Fitting a helical minibinder to YchK

The site on YchK posed a problem of mixed chemistry: a largely nonpolar helix lay beside strands and loops that presented both greasy side chains and polar backbone. A binder covering it had to bury carbon without stranding hydrogen-bonding groups away from water. All structures and binding outcomes described here were computed, not measured.

The target sequence was: MKLGLALSGGAARALAHIGVIEVLEREGIGIDMVTGTSMGAIVGAAFARGVPVEDIKAEALDLTWRSLLPLVDLNPFQTSGIIGARNIRKKLKSIIGDLDFKELKMPFACVATDLISGEEVVFKSGSVLDAVLASMSLPLVFKVPRVGRRYLVDGGISDPLPVVPLKELGADKIIAVNVLKNLGIDTSKKKSGQRKKAPNFLQVANQVIYIASAHLAEVGVKAADVAIEPDMGGIHLADFNMAAEAIQCGEKCAVDMLPQIRALLQR

The 75-residue starting binder was: MTREEEVFKLSKEFSKEIEKNPEKLDDEKDFYKFMKEFLKKNGGEDFNDNEIARFIYLALVYLVDGKEEFEELFK

Co-folded model of the target and the binder:
Amino acid sequence: MKLGLALSGGAARALAHIGVIEVLEREGIGIDMVTGTSMGAIVGAAFARGVPVEDIKAEALDLTWRSLLPLVDLNPFQTSGIIGARNIRKKLKSIIGDLDFKELKMPFACVATDLISGEEVVFKSGSVLDAVLASMSLPLVFKVPRVGRRYLVDGGISDPLPVVPLKELGADKIIAVNVLKNLGIDTSKKKSGQRKKAPNFLQVANQVIYIASAHLAEVGVKAADVAIEPDMGGIHLADFNMAAEAIQCGEKCAVDMLPQIRALLQR
Amino acid sequence: MTREEEVFKLSKEFSKEIEKNPEKLDDEKDFYKFMKEFLKKNGGEDFNDNEIARFIYLALVYLVDGKEEFEELFK
């Protein structure tokens, strides 16, 4: 029996995956293969490489992750692409290495989207670093990888919770972690007194894109044998400074789901 | 017209409407409402979540990188 773990995208919310992995390892629940989308692909690749979860956690708690944010502060006209992409690639390399998929400890796949056709593009061979970079290629922040005539963008647009690719890797039972639950239009913010003529349309558009991704993630939730869906309540997509809280949300939810996971494994 | 061409066409038209109403980009609630009204009026009401996300992404290319860069994506 092969147990697979599917890790959704969700920007800062995806740091909750680390808490889930901590619980699974602490409880002696062995994962045989993993898939991930966007930030879930970063965590998934690090895990599949064999990076100890405490080192993944230490990296997430280091605020240098701010360089990977689709930040409100990023000027789109500073995207000469080459300099920004080089810094992001270097940071990713420091976390997940520069390995071929064949060199990973377990089967791994990550997902990107063909911007023109909308089709899912599944990476399961070649350079892990290149695949993860393509999977997390956020709107206009990174230079979008071009393969032939295709523009590849963030996998959350086509498959934010890659359960089907995990089945295709050979998983018999699937635990899916969805950090996009209850992501919606933020109505708690007040506009009075803060109405300014300096809109960050990248932040606005990204929020709407992630809401659409949250709807798509429900497909993966329904296809999984067990879904771990932390209540990420007050943690927004850009809240990388709340990594400890995000990890704790993941840990708590995984603990609550242990009875269902153990029942799944006894079948 | 293919679905790909329809998403591309409406994204271009939506970008022009945003240029006329740039304040719609100030708040995500207003943006979402404006977008849904645009799609309803212009025949895109049946766009699924993937198509909506790509629609917005393409609009960002038009608004930020310009018409020339936008046109290159499809050709």

The binder's third helix made most of the contacts, with its second helix lying along the target's helix from F201 to V208. Each round made replacements in the working design, the best so far, and was compared with it.

Round 1 combined Y32M, R54I and V64M, and ranked worse. The variant could not be placed reliably on the target. Binder Y32 had rested against target I185 and V208, V64 against P76, L140 and F201, and R54 had hydrogen-bonded to the backbone of target I116. Isoleucine's side chain cannot make that bond, a plausible cost, though the replacements could not be judged separately.

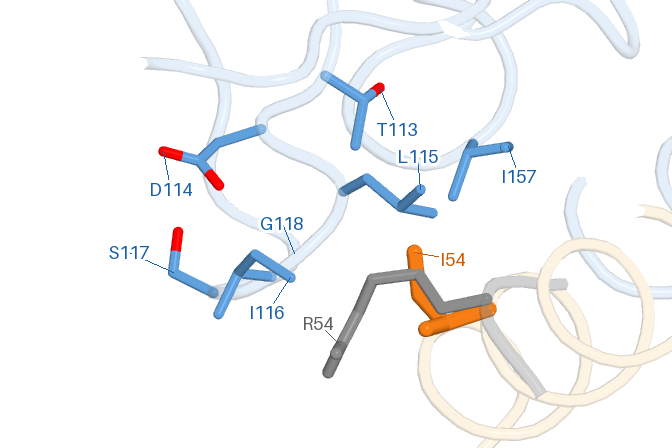
R54I near target L115, I116 and G118, with the old side chain gray, the new one orange and target residues blue. Only one of the repeated predictions is pictured each time, with dashes for its possible hydrogen bonds; the text follows the consensus of the predictions, so the two can differ.

Round 2 tried E4Y and K75R, which were predicted to be harmless but no help. The tyrosine kept the glutamate's contact with target I116 and lost S117, while neither residue at position 75 engaged the target steadily. The starting binder remained the working design.

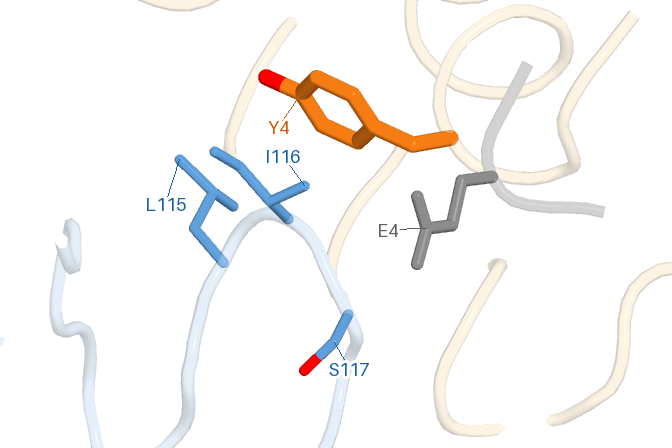
E4Y beside target L115, I116 and S117.

In round 3, F31L and Y32I were expected to enhance affinity. Both aromatic rings had lain against target V208. The leucine instead met target F201 and V204, and the isoleucine met I185 and V204. Binder F14 and I56 also reached target F201, and A53 reached I209. Smaller aliphatic side chains may have let the helices nest more closely, and the pair was carried forward.

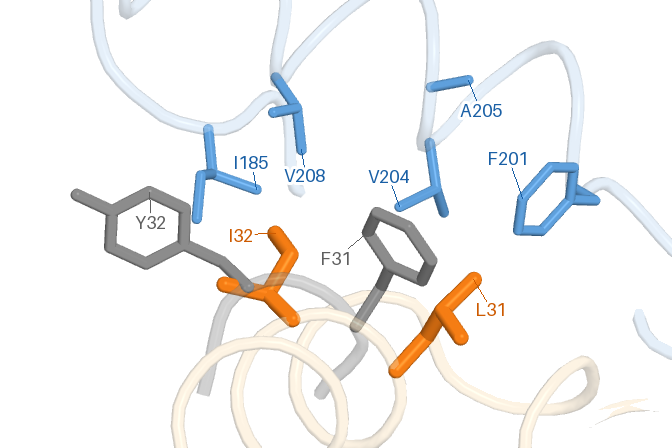
F31L and Y32I among target I185, F201, V204 and V208.

Round 4 introduced N50T, V64S and L73D, and the model found the variant far less likely to bind. No dependable complex emerged. Binder N50 had hydrogen-bonded to the backbone of target G118 and I157, which the shorter threonine might not reach. V64 and L73 had covered target L140 and Y151, surfaces poorly suited to a hydroxyl or carboxylate. Any of these could have contributed.

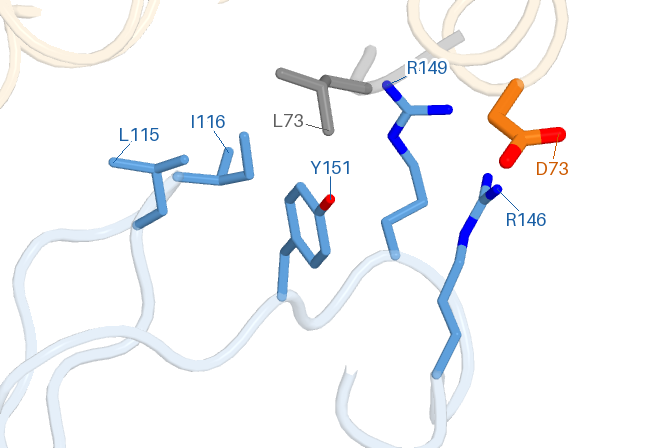
L73D near target R146, R149 and Y151, with the variant laid onto the earlier design's pose.

E4P and V61Y, in round 5, were inferior by the score. The proline touched target I116 but not S117, and position 61 exchanged target P139 for L140 and V144. Meanwhile binder F14, L31 and I56 all lost target F201, so a shift away from that ring may have outweighed the new contacts. The pair was dropped.

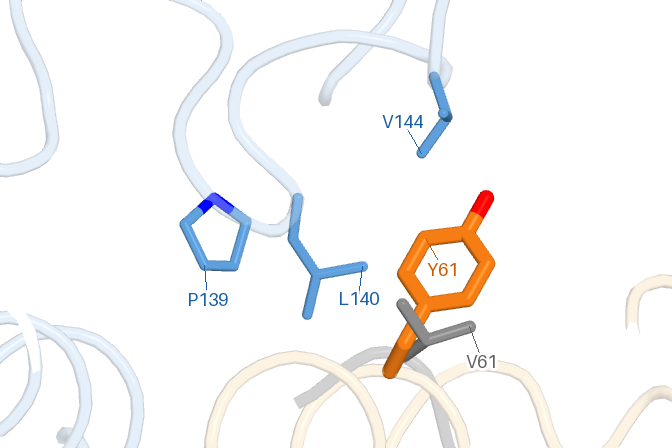
V61Y beside target P139, L140 and V144.

Round 6 brought L58V, E72Y and F74Q, together predicted to be very harmful. The binding arrangement became too uncertain to read. Binder L58 and F74 had covered the neighboring target residues L115 and I116, whereas E72 only grazed R146. Shortening one hydrophobic side chain and making the other polar probably weakened that patch.

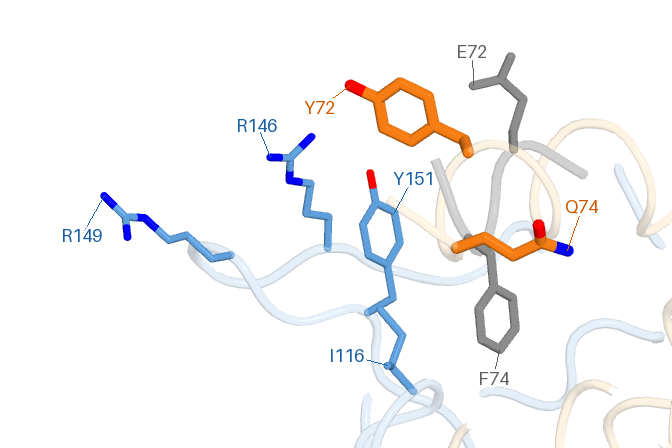
E72Y and F74Q near target I116, R146 and Y151.

With D49Y, L60M and E72K, round 7 ranked better. The tyrosine gave up the aspartate's hydrogen bond to target H215 but still lay against A212, H215 and L216, a mostly nonpolar surface that plausibly preferred a ring to a charge. The flexible methionine retained target F201, L202 and A205 and traded L140 for P139. The lysine merely brushed target Y151. Elsewhere, binder R54 added a hydrogen bond to the backbone of target L115. All three replacements entered the working design, with the credit unresolved.

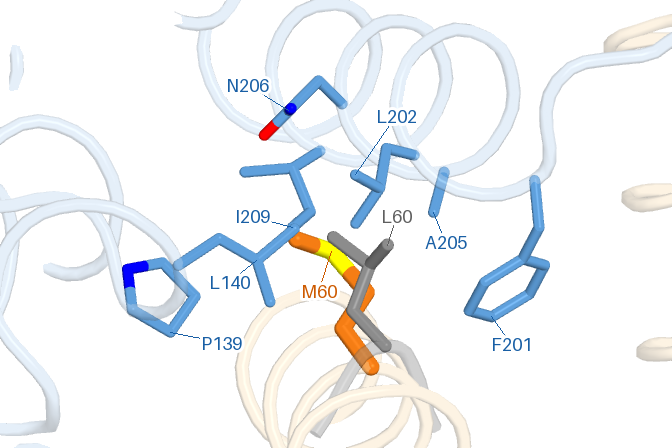
L60M among target P139, F201, L202 and A205.

In round 8, M60R and L73I were expected to reduce affinity sharply, and the model offered no trustworthy placement. Binder M60 had sat among target P139, F201, L202 and A205, none of which could compensate an arginine's charge. That seemed the likelier cause, although the branched isoleucine might also have disturbed L73's fit against target V144 and Y151.

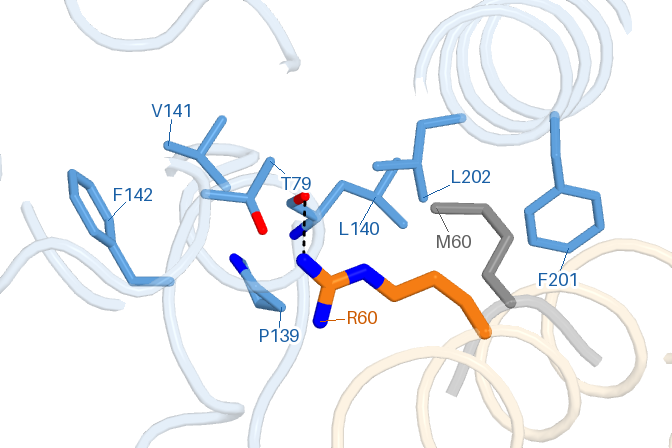
M60R near target P139, L140, F201 and L202.

Round 9 tested E4D, D26A and R54N, and ranked far worse. Its contacts could not be assigned with confidence. Binder E4 had met target I116 and S117, and D26 was by now peripheral, but R54 had hydrogen-bonded to the backbone of both L115 and I116. Asparagine is polar yet much shorter. Read with round 1, this suggested that arginine's reach mattered, though neither round isolated it.

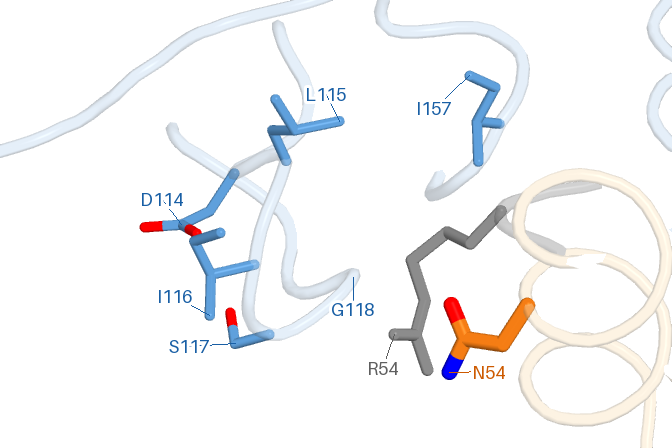
R54N beside target L115, I116 and G118.

Round 10 made the single replacement D27T, which was superior by the score. Old and new side chains alike only skimmed target V204, so direct contact explained little. Binder I32 picked up target I185, R54 picked up I157 and E69 met K143, perhaps because the altered loop adjusted the binder's seating. T27 was kept.

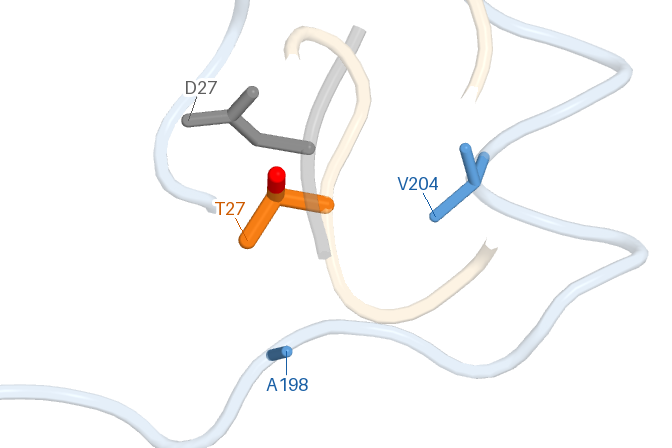
D27T near target A198 and V204.

Round 11 paired E4P with E28A and was predicted to be helpful. The proline largely withdrew from target I116 and S117. Binder E28 had touched target I185, V204 and Q207, but its carboxylate lay close to that of D186. Alanine kept only Q207 and removed the like charge. Relief of repulsion was a reasonable explanation for a gain made with less contact, though the proline's share was unknown. Both joined the working design.

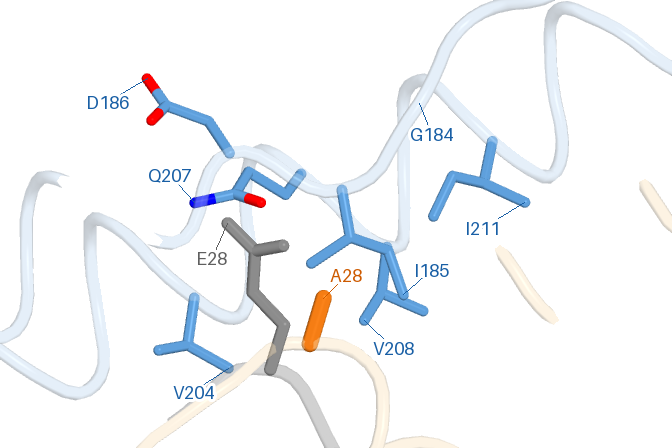
E28A near target I185, D186 and Q207.

V61Y and F74W, in round 12, left the ranking about level and were not adopted. The tyrosine reached target V144, where the valine now had no steady partner, and the tryptophan covered target I116 as the phenylalanine had. The extra bulk apparently fitted without earning anything.

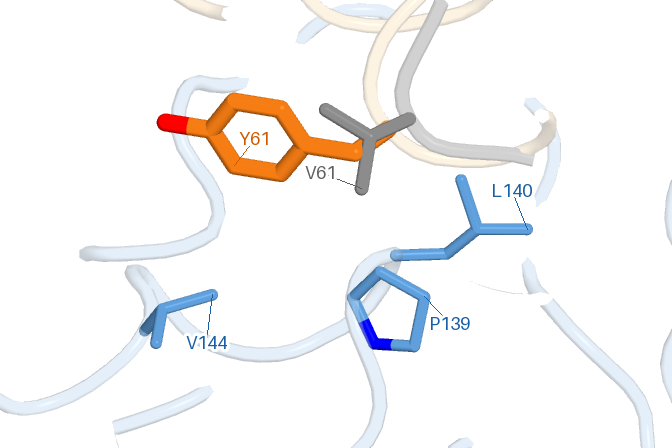
V61Y with target P139, L140 and V144.

By the model, round 13's I52Q and V61Y made binding neither more nor less likely. Position 52 made no steady target contact with either side chain, and the tyrosine again met target V144. That contact seemed to offer little, and the working design stood.

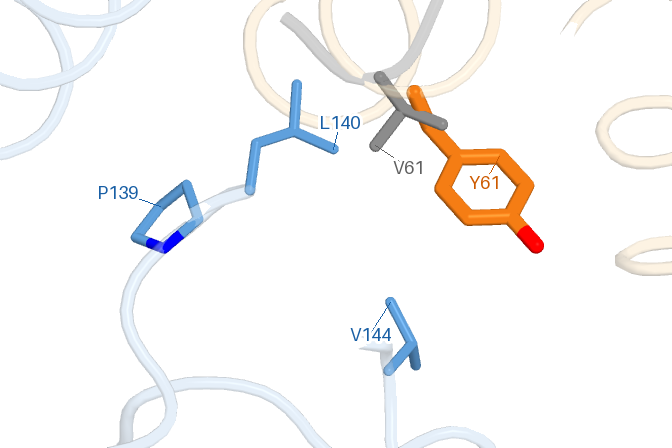
V61Y shown alongside target P139, L140 and V144.

Round 14 tried I56V and D65N, which were expected to leave affinity essentially unchanged. Valine preserved the isoleucine's contacts with target A205 and I209, and position 65 stayed at the fringe of target L140. These conservative changes were not retained.

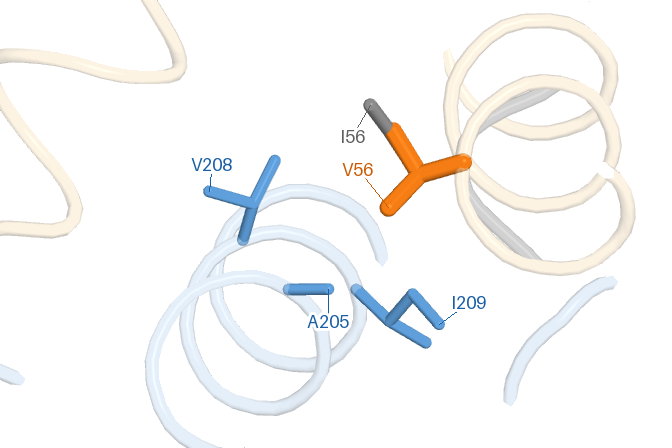
I56V against target A205, V208 and I209.

In round 15, L25N and A53Y were far inferior by the score. The asparagine still touched target F201, but offered its ring a polar amide in place of leucine. Binder A53 had contacted only target I157, while the tyrosine pushed in among G156, I157, I209, A212 and S213, and binder R54 lost its hydrogen bond to L115. Crowding probably made those added contacts a liability, although L25N could have shared the blame.

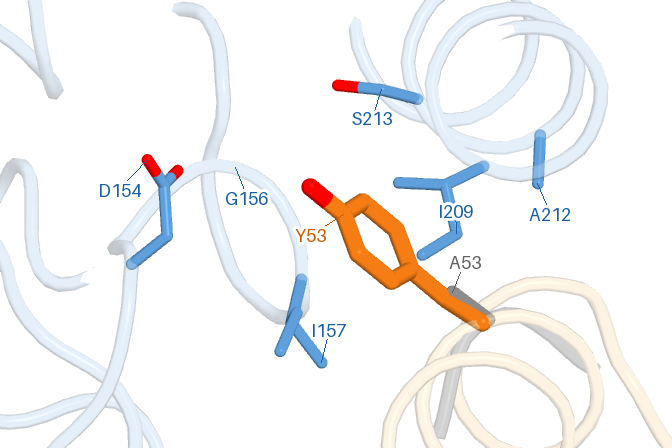
A53Y among target G156, I157, I209, A212 and S213.

The best design overall came from round 11 and carried E4P, D27T, E28A, F31L, Y32I, D49Y, L60M and E72K. It ranked far better than the start and had a confidently predicted interface.

Its sequence was: MTRPEEVFKLSKEFSKEIEKNPEKLDTAKDLIKFMKEFLKKNGGEDFNYNEIARFIYLAMVYLVDGKEEFEKLFK

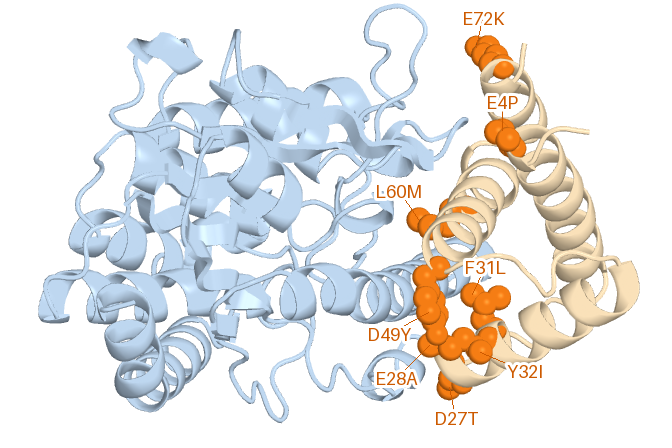
The final complex, with the target pale blue, the binder pale orange and side chains that differ from the start as orange spheres.

The predictions favored a hydrophobic face against the target's helix from F201 to L216: aliphatic side chains at binder positions 31, 32 and 56, methionine at 60 and tyrosine at 49. Binder Y57, never varied, bridged target L115, P139, V153, I157 and I209. Beside it, the favored designs kept a small residue at 53, with N50 and R54 hydrogen-bonding to the target's backbone. Nonpolar binder residues L25, L58, V64, L73 and F74 covered target F201, L115, L140, Y151 and I116, respectively.

Designs generally ranked better without acidic side chains at binder positions 27, 28 and 49, especially understandable at 28, near target D186. The predictions argued against charge at 60, bulk at 53, shortening R54 and making the nonpolar contacts polar, although each of those warnings came from replacements made in combination.